The target was a bacterial PqqD family protein: MDEKYFSRKACWHTMEGQLVVHDSFSEHAPRMITMEPWYAVVFMSADGEHTVGDFVIQMAAQYEAGEPAGLREQIHEIMGTLIEEGILRLHEEPEPLPTYFAEEYFEQDAEIRNQQMQADGLID

The starting binder was a nanobody, numbered sequentially along its chain: EVQLVESGGGLVQPGGSLTLSCAASGFTFSDSLMAWYRQAPGKKRELVAGIDSGGGTVYMDSVKGRFTISRDNAKNSVYLQMNSLRAEDTAVYYCARPRGFGPNLDSPAHWGQGTLVTVSS

Folding the sequences together gives this model.
């Protein structure tokens, strides 16, 4: 998976510093999702323009002694969970996020967001 | 067992008001973010309002200023006060607990059975 890019597939906002994800498109949708910090870091890092391997290197760089044992495996496990839940996906080429997944949900204009999602085939 | 039970739906004229209630059990309500969703005929369920454990709130744009979400932790209940109702507010309204991820937060999402609100002249 390290050679693959990763993107989030859900809208999000913050409440008092907590990430809240609005899952509208997975097979489990609709639902709100809350996450502990490590999961939230992975979800928010999923911009479609970095590989999983790039993210592991970036995280490992936070440790003076180098990559901790099991760091890559832990990141892969978190990504696997988010993929299984339908809110993260892997892809072969860089793909910038659409605005409706890139920006905070309640800062978006609802009519413009819905028009963009409709044009992209996510909603009718 | 987690249970969410909505009540207070009904038939109301445009411009009218209703208060929806949701009684929660089977989890630590005071620590949980809670939400109201709605589903209009032929449409997907959509978020209406959310309230965090500290009382912070969010609203979809079409209901801001008309709807108020609140909670009473002593009664394990969340409420939706709906004022200035419009025909477009006609939907089944659902109380919801979010899906949580993490070693100390892993919990399934849960939904009530819903309560119908009909706004018609």
């Amino acid at each position: 998976m390290d050679e693959k890019y990763f993107s989030r597939k859900a809208c999000w906002h913050t409440m008092e510093g907590q990430l809240v994800v609005h899952d509208s498109f997975s097979e489990h949708a609709p639902r709100m999702i809350t996450m502990e910090p490590w999961y939230a870091v992975v979800f928010m890092s999923a911009d479609g323009e970095h590989t999983v391997g790039d993210f592991v290197i970036q995280m490992a760089a936070q440790y003076e002694a180098g990559e901790p044992a099991g760091l890559r495996e832990q990141i892969h496990e978190i990504m696997g969970t988010l993929i299984e839940e339908g809110i993260l996906r892997l892809h072969e080429e860089p793909e910038p996020l659409p605005t409706y997944f890139a920006e905070e949900y309640f800062e978006q204009d609802a009519e413009i967001r819905n028009q963009q999602m409709q044009a992209d085939g996510l909603i009718d | 067992e987690v249970q969410l039970v909505e009540s207070g739906g009904g038939l109301v004229q445009p411009g009218g008001s209703l208060t929806l209630s949701c009684a929660a059990s089977g989890f630590t309500f005071s620590d949980s973010l809670m939400a109201w969703y709605r589903q209009a005929p032929g449409k997907k369920r959509e978020l209406v309002a959310g309230i965090d454990s500290g009382g912070g709130t969010v609203y979809m744009d079409s209901v801001k200023g008309r709807f108020t979400i609140s909670r009473d932790n002593a009664k394990n209940s969340v409420y939706l006060q709906m004022n200035s109702l419009r025909a477009e507010d006609t939907a089944v309204y659902y109380c919801a607990r979010p899906r949580g991820f993490g070693p100390n937060l892993d919990s399934p999402a849960h939904w009530g059975q819903g309560t119908l609100v009909t706004v018609s002249s």

All structures and binding outcomes described here were predicted by computation, and none was measured in an experiment.

Round 1 introduced p.Pro98Phe into the binder's CDR3, and the variant was predicted to bind more weakly than the starting design. Pro98 had rested against Met32 and Thr34 in a strand of the target. With phenylalanine, the binder could not be placed reliably, so poor accommodation of the large ring was only a possible explanation. The mutation was dropped.

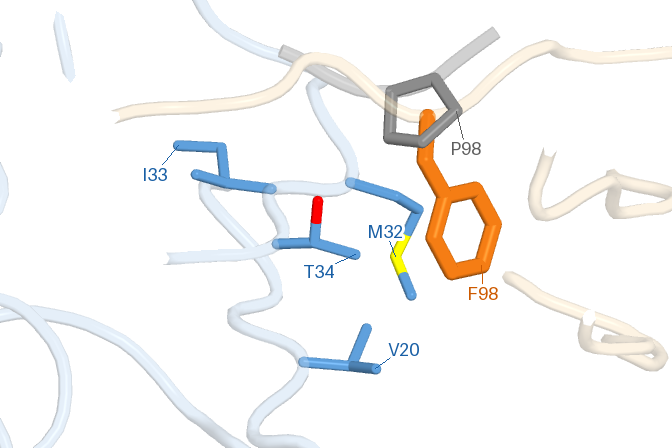
The p.Pro98Phe site, with the old side chain in gray, the new one in orange, and target Val20, Met32, Ile33 and Thr34 in blue. Throughout, dashed lines are the polar contacts of just the one model drawn; the discussion ignores those that don't recur across predictions.

Round 2 combined p.Ile51Leu in CDR2 with p.Pro98Leu, a pair predicted to be severely damaging. Binder Ile51 had only grazed target Met15, whereas Pro98 had sat within the interface. Again no dependable bound structure emerged. The result fitted a preference for compact, rigid proline at position 98, but neither mutation could be blamed alone, and both were discarded.

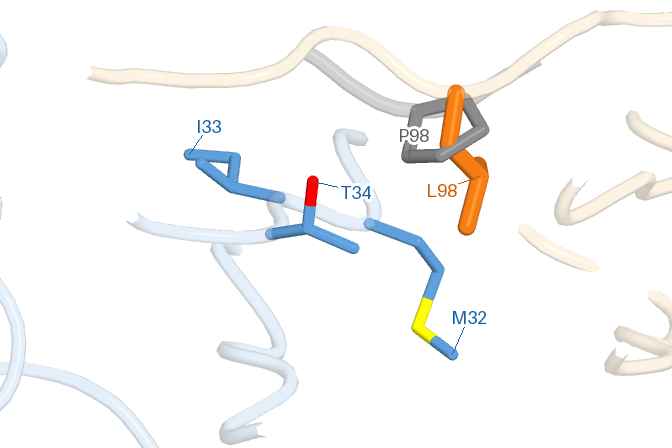
The p.Pro98Leu site beside target Met32, Ile33 and Thr34.

In round 3, p.Asp52Lys in CDR2 and p.Gly102Leu in CDR3 were together predicted to destabilize the complex greatly. Binder Asp52 had lain against target Met15, close to Glu16, while binder Gly102 had just brushed target Glu36 and Tyr39. Lysine might seem suited to a neighboring glutamate, but the variant's placement was too uncertain for contacts to explain the result. The starting design stayed.

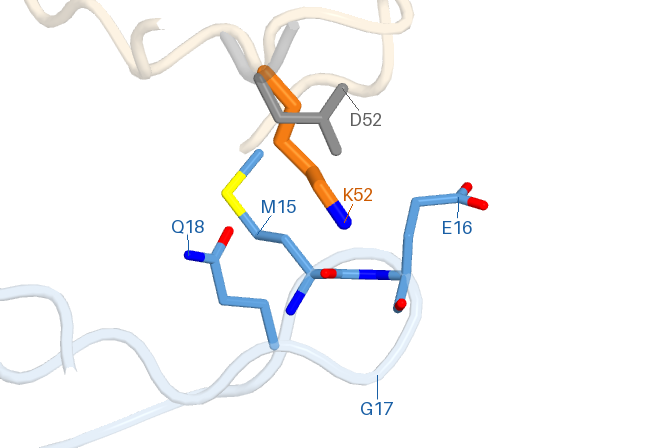
The p.Asp52Lys site, with the variant laid onto the earlier design's pose, near target Met15, Glu16, Gly17 and Gln18.

Round 4 tested p.Asn104Lys in CDR3, which was predicted to be tolerated, with essentially no change in binding. Both residues hydrogen-bonded to target Glu36 through their backbone, which probably explained why the side chain mattered little. Lysine also leaned on Glu36, and binder Leu47 reached target Met32, but these additions brought no clear benefit and the mutation was not kept.

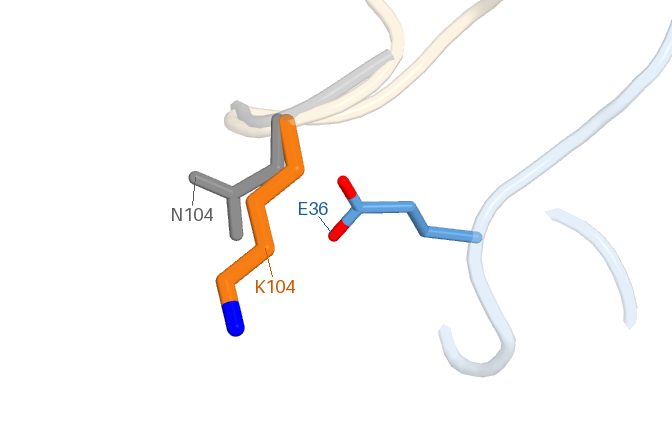
The p.Asn104Lys site next to target Glu36.

With p.Phe101Ile in CDR3, the round 5 variant was predicted to bind much more tightly. Phe101 had occupied a largely hydrophobic site formed by target Ile33, Met35, Tyr39, Leu82 and Glu85. Isoleucine touched all of these except Leu82 and preserved the backbone hydrogen bonds to target Thr34 and Glu36. Since no contact was added, the smaller, beta-branched side chain may simply have fitted with less strain. This became the best design so far.

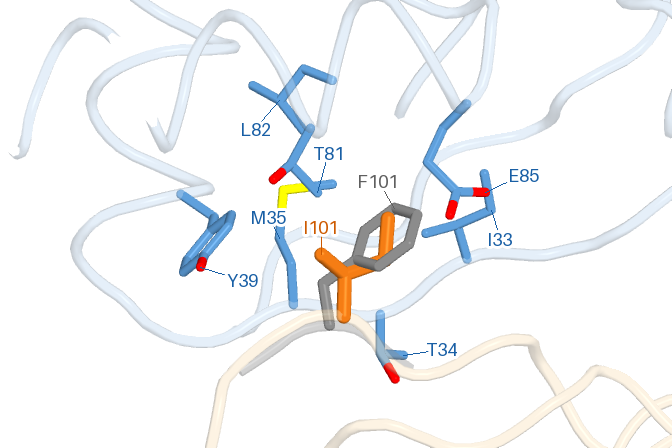
The p.Phe101Ile site among target Ile33, Thr34, Met35, Tyr39, Thr81, Leu82 and Glu85.

Round 6 made p.Leu105Ile in CDR3, and predicted binding stayed about level with the best design so far. Leucine had contacted target Met35 and Glu36. Isoleucine gave up Met35 but still touched Glu36 and hydrogen-bonded to it through the backbone, while binder Asn104 also settled against Glu36. The Met35 contact from this position therefore seemed dispensable. Leucine was retained.

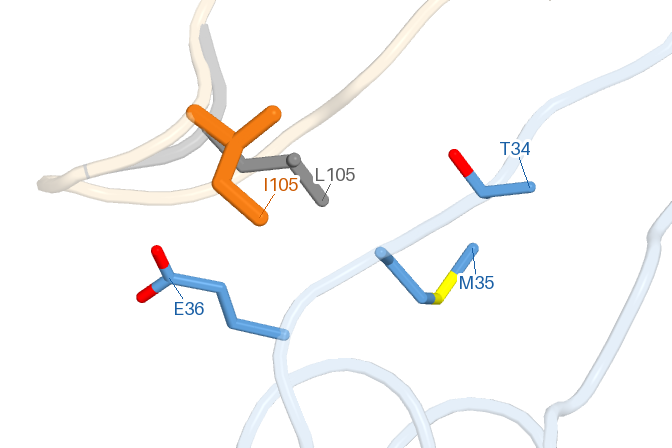
The p.Leu105Ile site alongside target Thr34, Met35 and Glu36.

The round 7 mutation, p.Arg99Val in CDR3, was predicted to be highly damaging. Arg99 had lain along target Ile33 and formed a salt bridge with Glu85, despite the nearby positive charge of target Arg31. Valine touched Arg31 and Ile33 and kept the backbone pairing with target Met32 and Thr34, but could not form the bridge.

Binder Tyr37 also lost its hydrogen bond to the Met32 backbone, and new contacts from binder Leu33, Lys44 and Leu47 did not compensate. The salt bridge appeared to be worth more than relief from charge repulsion, and arginine stayed.

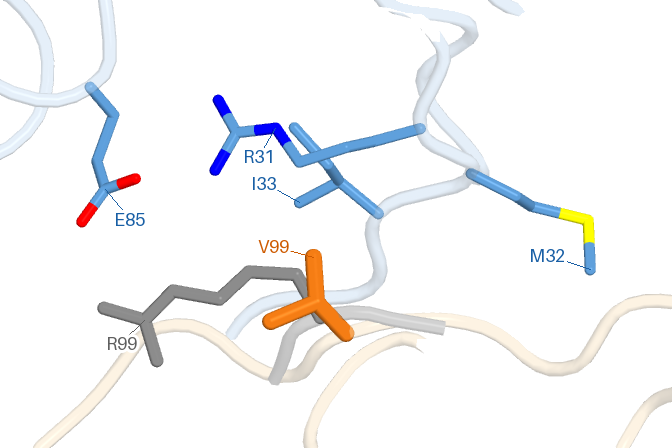
The p.Arg99Val site with target Arg31, Met32, Ile33 and Glu85.

Round 8 brought p.Asp52Ser, which was predicted to stabilize the complex. Aspartate had held a negative charge close to target Glu16. Serine maintained the contact with target Met15 and hydrogen-bonded to Glu16, plausibly turning a repulsion into an attraction. In addition, the backbone of binder Gly56 bonded to Glu16, and binder Leu33 gained contact with target Met15 and Val20. Ser52 was carried forward with Ile101.

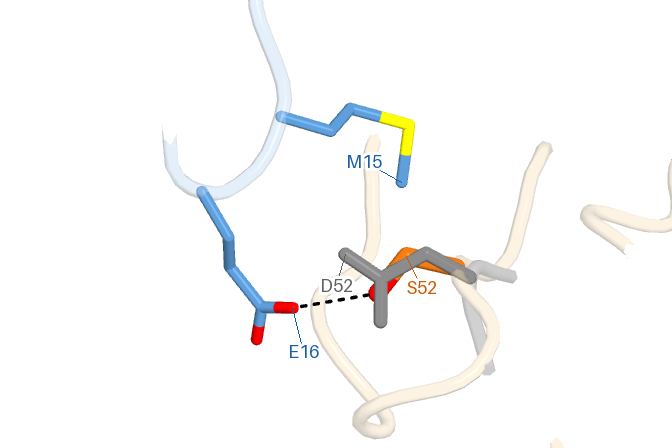
The p.Asp52Ser site beside target Met15 and Glu16.

In round 9, the CDR3 pair p.Gly100Ser and p.Ala109Asp was predicted to be advantageous. Binder position 100 only skimmed target Thr34 before and after. Asp109 rested against target Arg31, which alanine had hardly reached, and the opposite charges may have helped, although no salt bridge appeared.

Elsewhere, binder Tyr37 gained contact with Arg31, and binder Asn104 drew against target Glu36 with added hydrogen bonding, while binder Leu105 ceased to lie against target Met35 and Glu36. The benefit could not be assigned to either mutation alone, and both entered the best design so far.

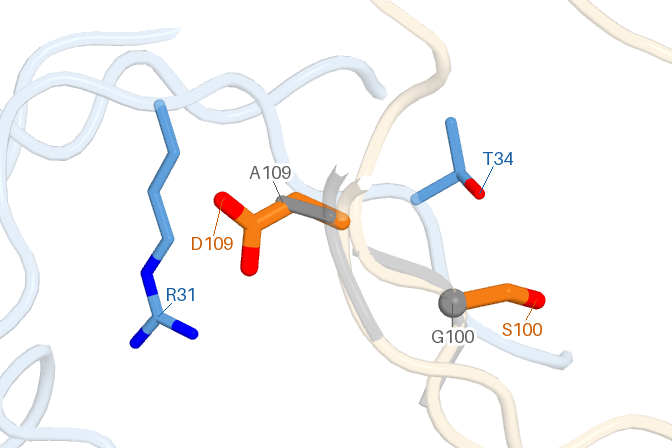
The p.Ala109Asp and p.Gly100Ser sites with target Arg31 and Thr34.

Round 10 tried p.Asn104Tyr, which was predicted to be tolerated but to offer no advantage. Tyrosine gave up asparagine's side-chain hydrogen bond to target Glu36, yet stayed against that residue and kept the backbone bond. As with lysine earlier, the main chain seemed to supply what mattered here. Asparagine remained.

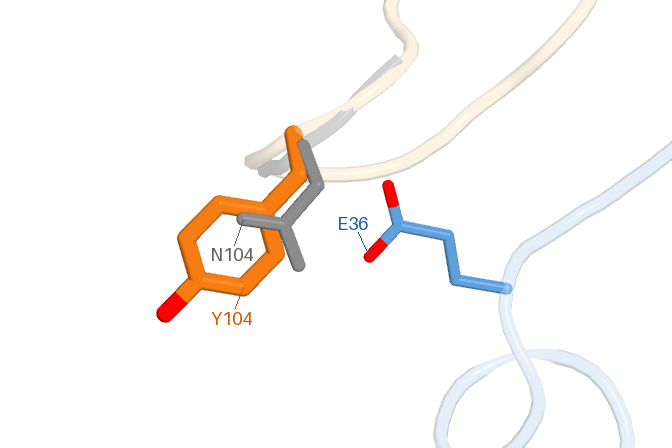
The p.Asn104Tyr site next to target Glu36.

After p.Ile51Trp in round 11, the binder was predicted to bind far more weakly. Neither residue made more than glancing contact with target Met15. Binder Tyr37 lost target Arg31 and binder Leu47 gained target Phe106, changes that hardly explained so large an effect. Position 51 usually faces a nanobody's core, so the bulky indole may have disturbed the support for CDR2. The mutation was set aside.

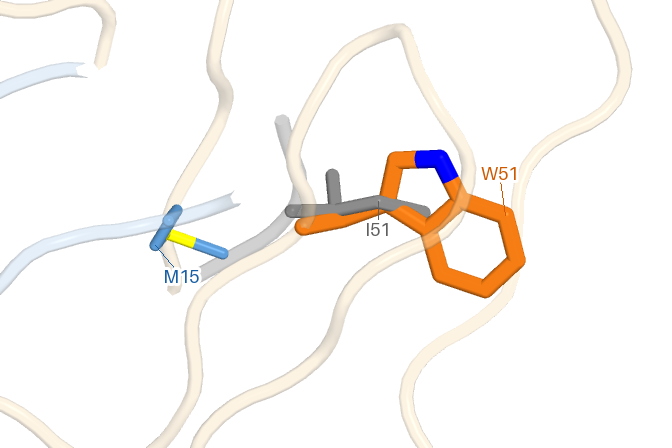
The p.Ile51Trp site near target Met15.

Round 12 introduced p.Arg99Ser, and the complex was predicted to be strongly destabilized. Serine preserved the backbone hydrogen bonds with target Met32 and Thr34, but lost the salt bridge to Glu85 and the contacts with Arg31 and Ile33. Several contacts elsewhere shifted as well. Backbone pairing was apparently insufficient without arginine's reach and charge, and Arg99 was kept.

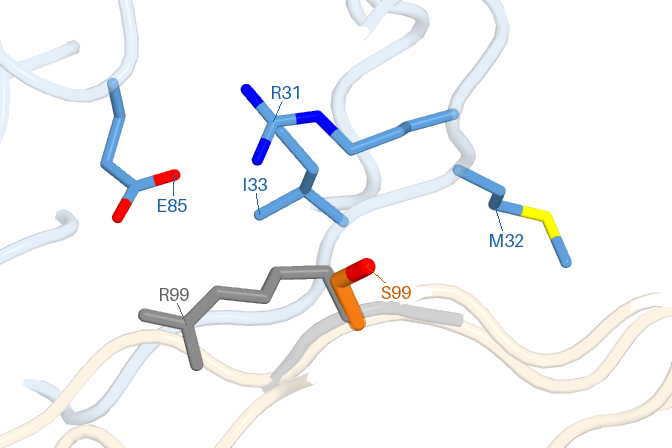
The p.Arg99Ser site among target Arg31, Met32, Ile33 and Glu85.

Round 13 paired p.Leu105Ser with p.Asp109Arg, giving a variant predicted to bind more weakly. Neither new residue held a lasting contact, so the backbone bond from position 105 to target Glu36 and the contact from position 109 to target Arg31 both disappeared. Binder Trp111 also traded Arg31 for target Pro30. Repulsion between the arginines was plausible, but could not be separated from the effect of removing leucine. Neither mutation was adopted.

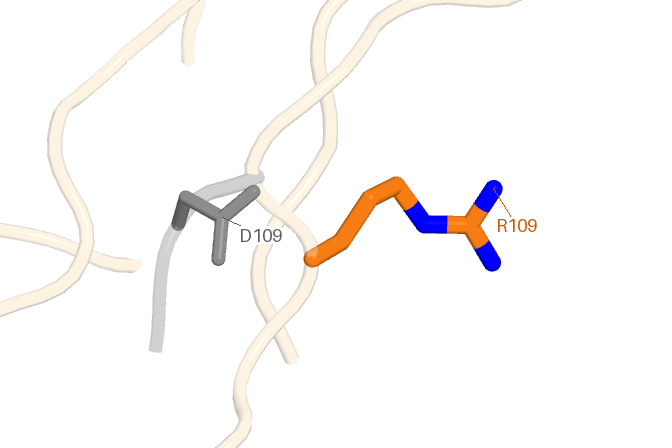
The p.Asp109Arg site, with the old binder laid onto the new pose and no target residue close enough to be drawn.

In round 14, p.Arg99Ile was predicted to be very damaging. Like arginine, isoleucine touched target Arg31 and Ile33 and paired with the backbone of Met32 and Thr34, and it even added backbone hydrogen bonding to Thr34. Valine, serine and isoleucine had all lost the salt bridge to target Glu85, making that the likeliest common cause. The best design so far was unchanged.

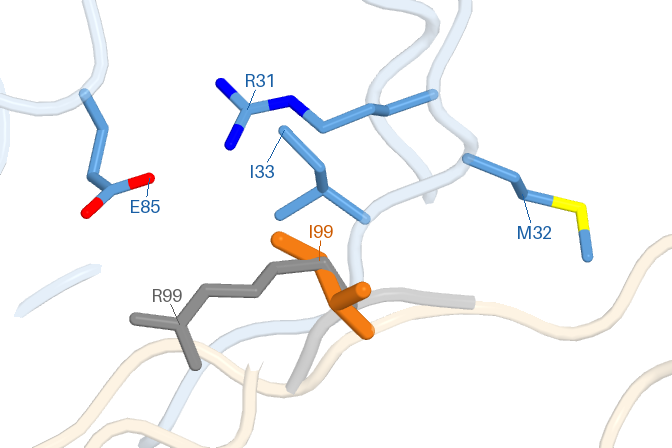
The p.Arg99Ile site beside target Arg31, Met32, Ile33 and Glu85.

The round 15 variant carried p.Ile101Leu and was predicted to bind much more weakly. Leucine retained the backbone bonds and the contacts with target Ile33, Met35 and Glu85, but lost Tyr39. A new salt bridge between binder Asp109 and target Arg31 did not rescue it. Phenylalanine had touched Tyr39 and also fared much worse than isoleucine, so that contact alone could not explain the series. Isoleucine's shape, or its preference for an extended backbone, was a better candidate. Ile101 stayed.

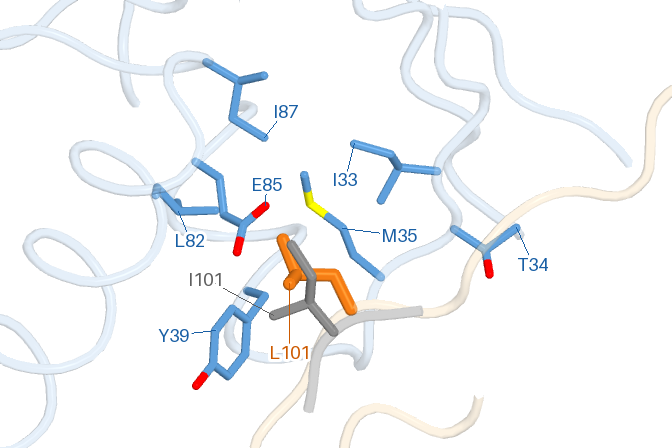
The p.Ile101Leu site among target Ile33, Thr34, Met35, Tyr39, Leu82, Glu85 and Ile87.

Round 16 combined p.Ser52Lys and p.Gly56Lys in CDR2, which together were predicted to destabilize the complex. Both lysines lay against target Met15 and Glu16, which Gly56 had only lightly contacted, and Lys52 also touched and hydrogen-bonded to target Gln18. However, serine's bond to Glu16 vanished, neither lysine formed a salt bridge, and binder Ala35 lost target Met32. The long side chains may have disrupted a close fit, though their separate effects were unknown. Both were rejected.

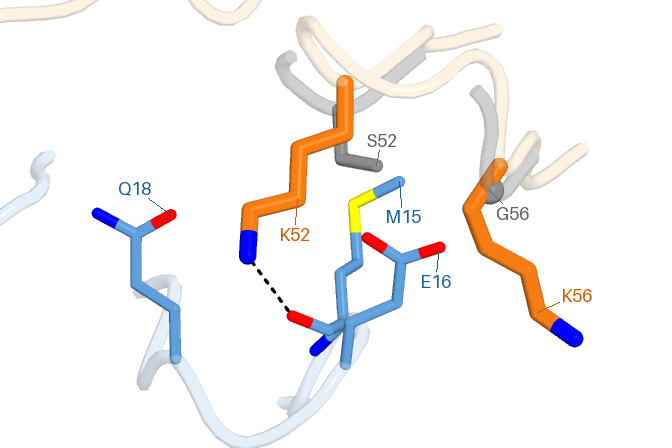
The p.Ser52Lys and p.Gly56Lys sites with target Met15, Glu16 and Gln18.

The best design overall came from round 9 and carried p.Asp52Ser, p.Gly100Ser, p.Phe101Ile and p.Ala109Asp. It was predicted to bind far more tightly than the starting design, with a confidently modelled interface.

Its sequence was: EVQLVESGGGLVQPGGSLTLSCAASGFTFSDSLMAWYRQAPGKKRELVAGISSGGGTVYMDSVKGRFTISRDNAKNSVYLQMNSLRAEDTAVYYCARPRSIGPNLDSPDHWGQGTLVTVSS

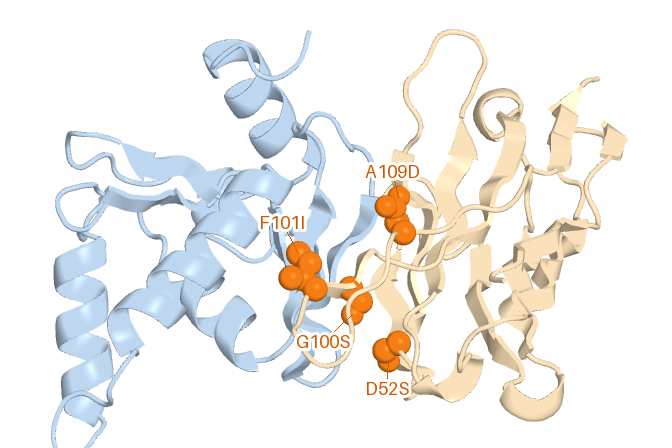
The whole final complex, with the target in pale blue, the binder in pale orange, and side chains that differ from the start as orange spheres.

Taken together, the predictions favored a binder whose CDR3 backbone paired with target Met32, Thr34 and Glu36 through positions 99 and 101. They favored arginine at 99, able to reach target Glu85, and isoleucine at 101, fitted against target Ile33, Met35 and Tyr39. In CDR2 they favored a small, neutral hydrogen-bond donor, serine, at position 52 beside target Glu16. Aspartate at 109, next to target Arg31, was favored in combination with Ser100.

Around these positions, binder Leu33, Ala35, Leu47 and Pro98 covered target Met32 with nonpolar side chains, binder Tyr37 bonded to its backbone, and binder Val58 met target His13, Met15 and Phe106. Binder positions 104 and 105 tolerated the substitutions that preserved their backbone bonds to target Glu36.

The predictions disfavored uncharged replacements for Arg99, leucine or phenylalanine at 101, a negative charge at 52, and large aromatic residues at 51 or 98. Lysines at 52 and 56, serine at 105, arginine at 109 and leucine at 51, 98 or 102 also warranted caution, although each was examined only as part of a pair.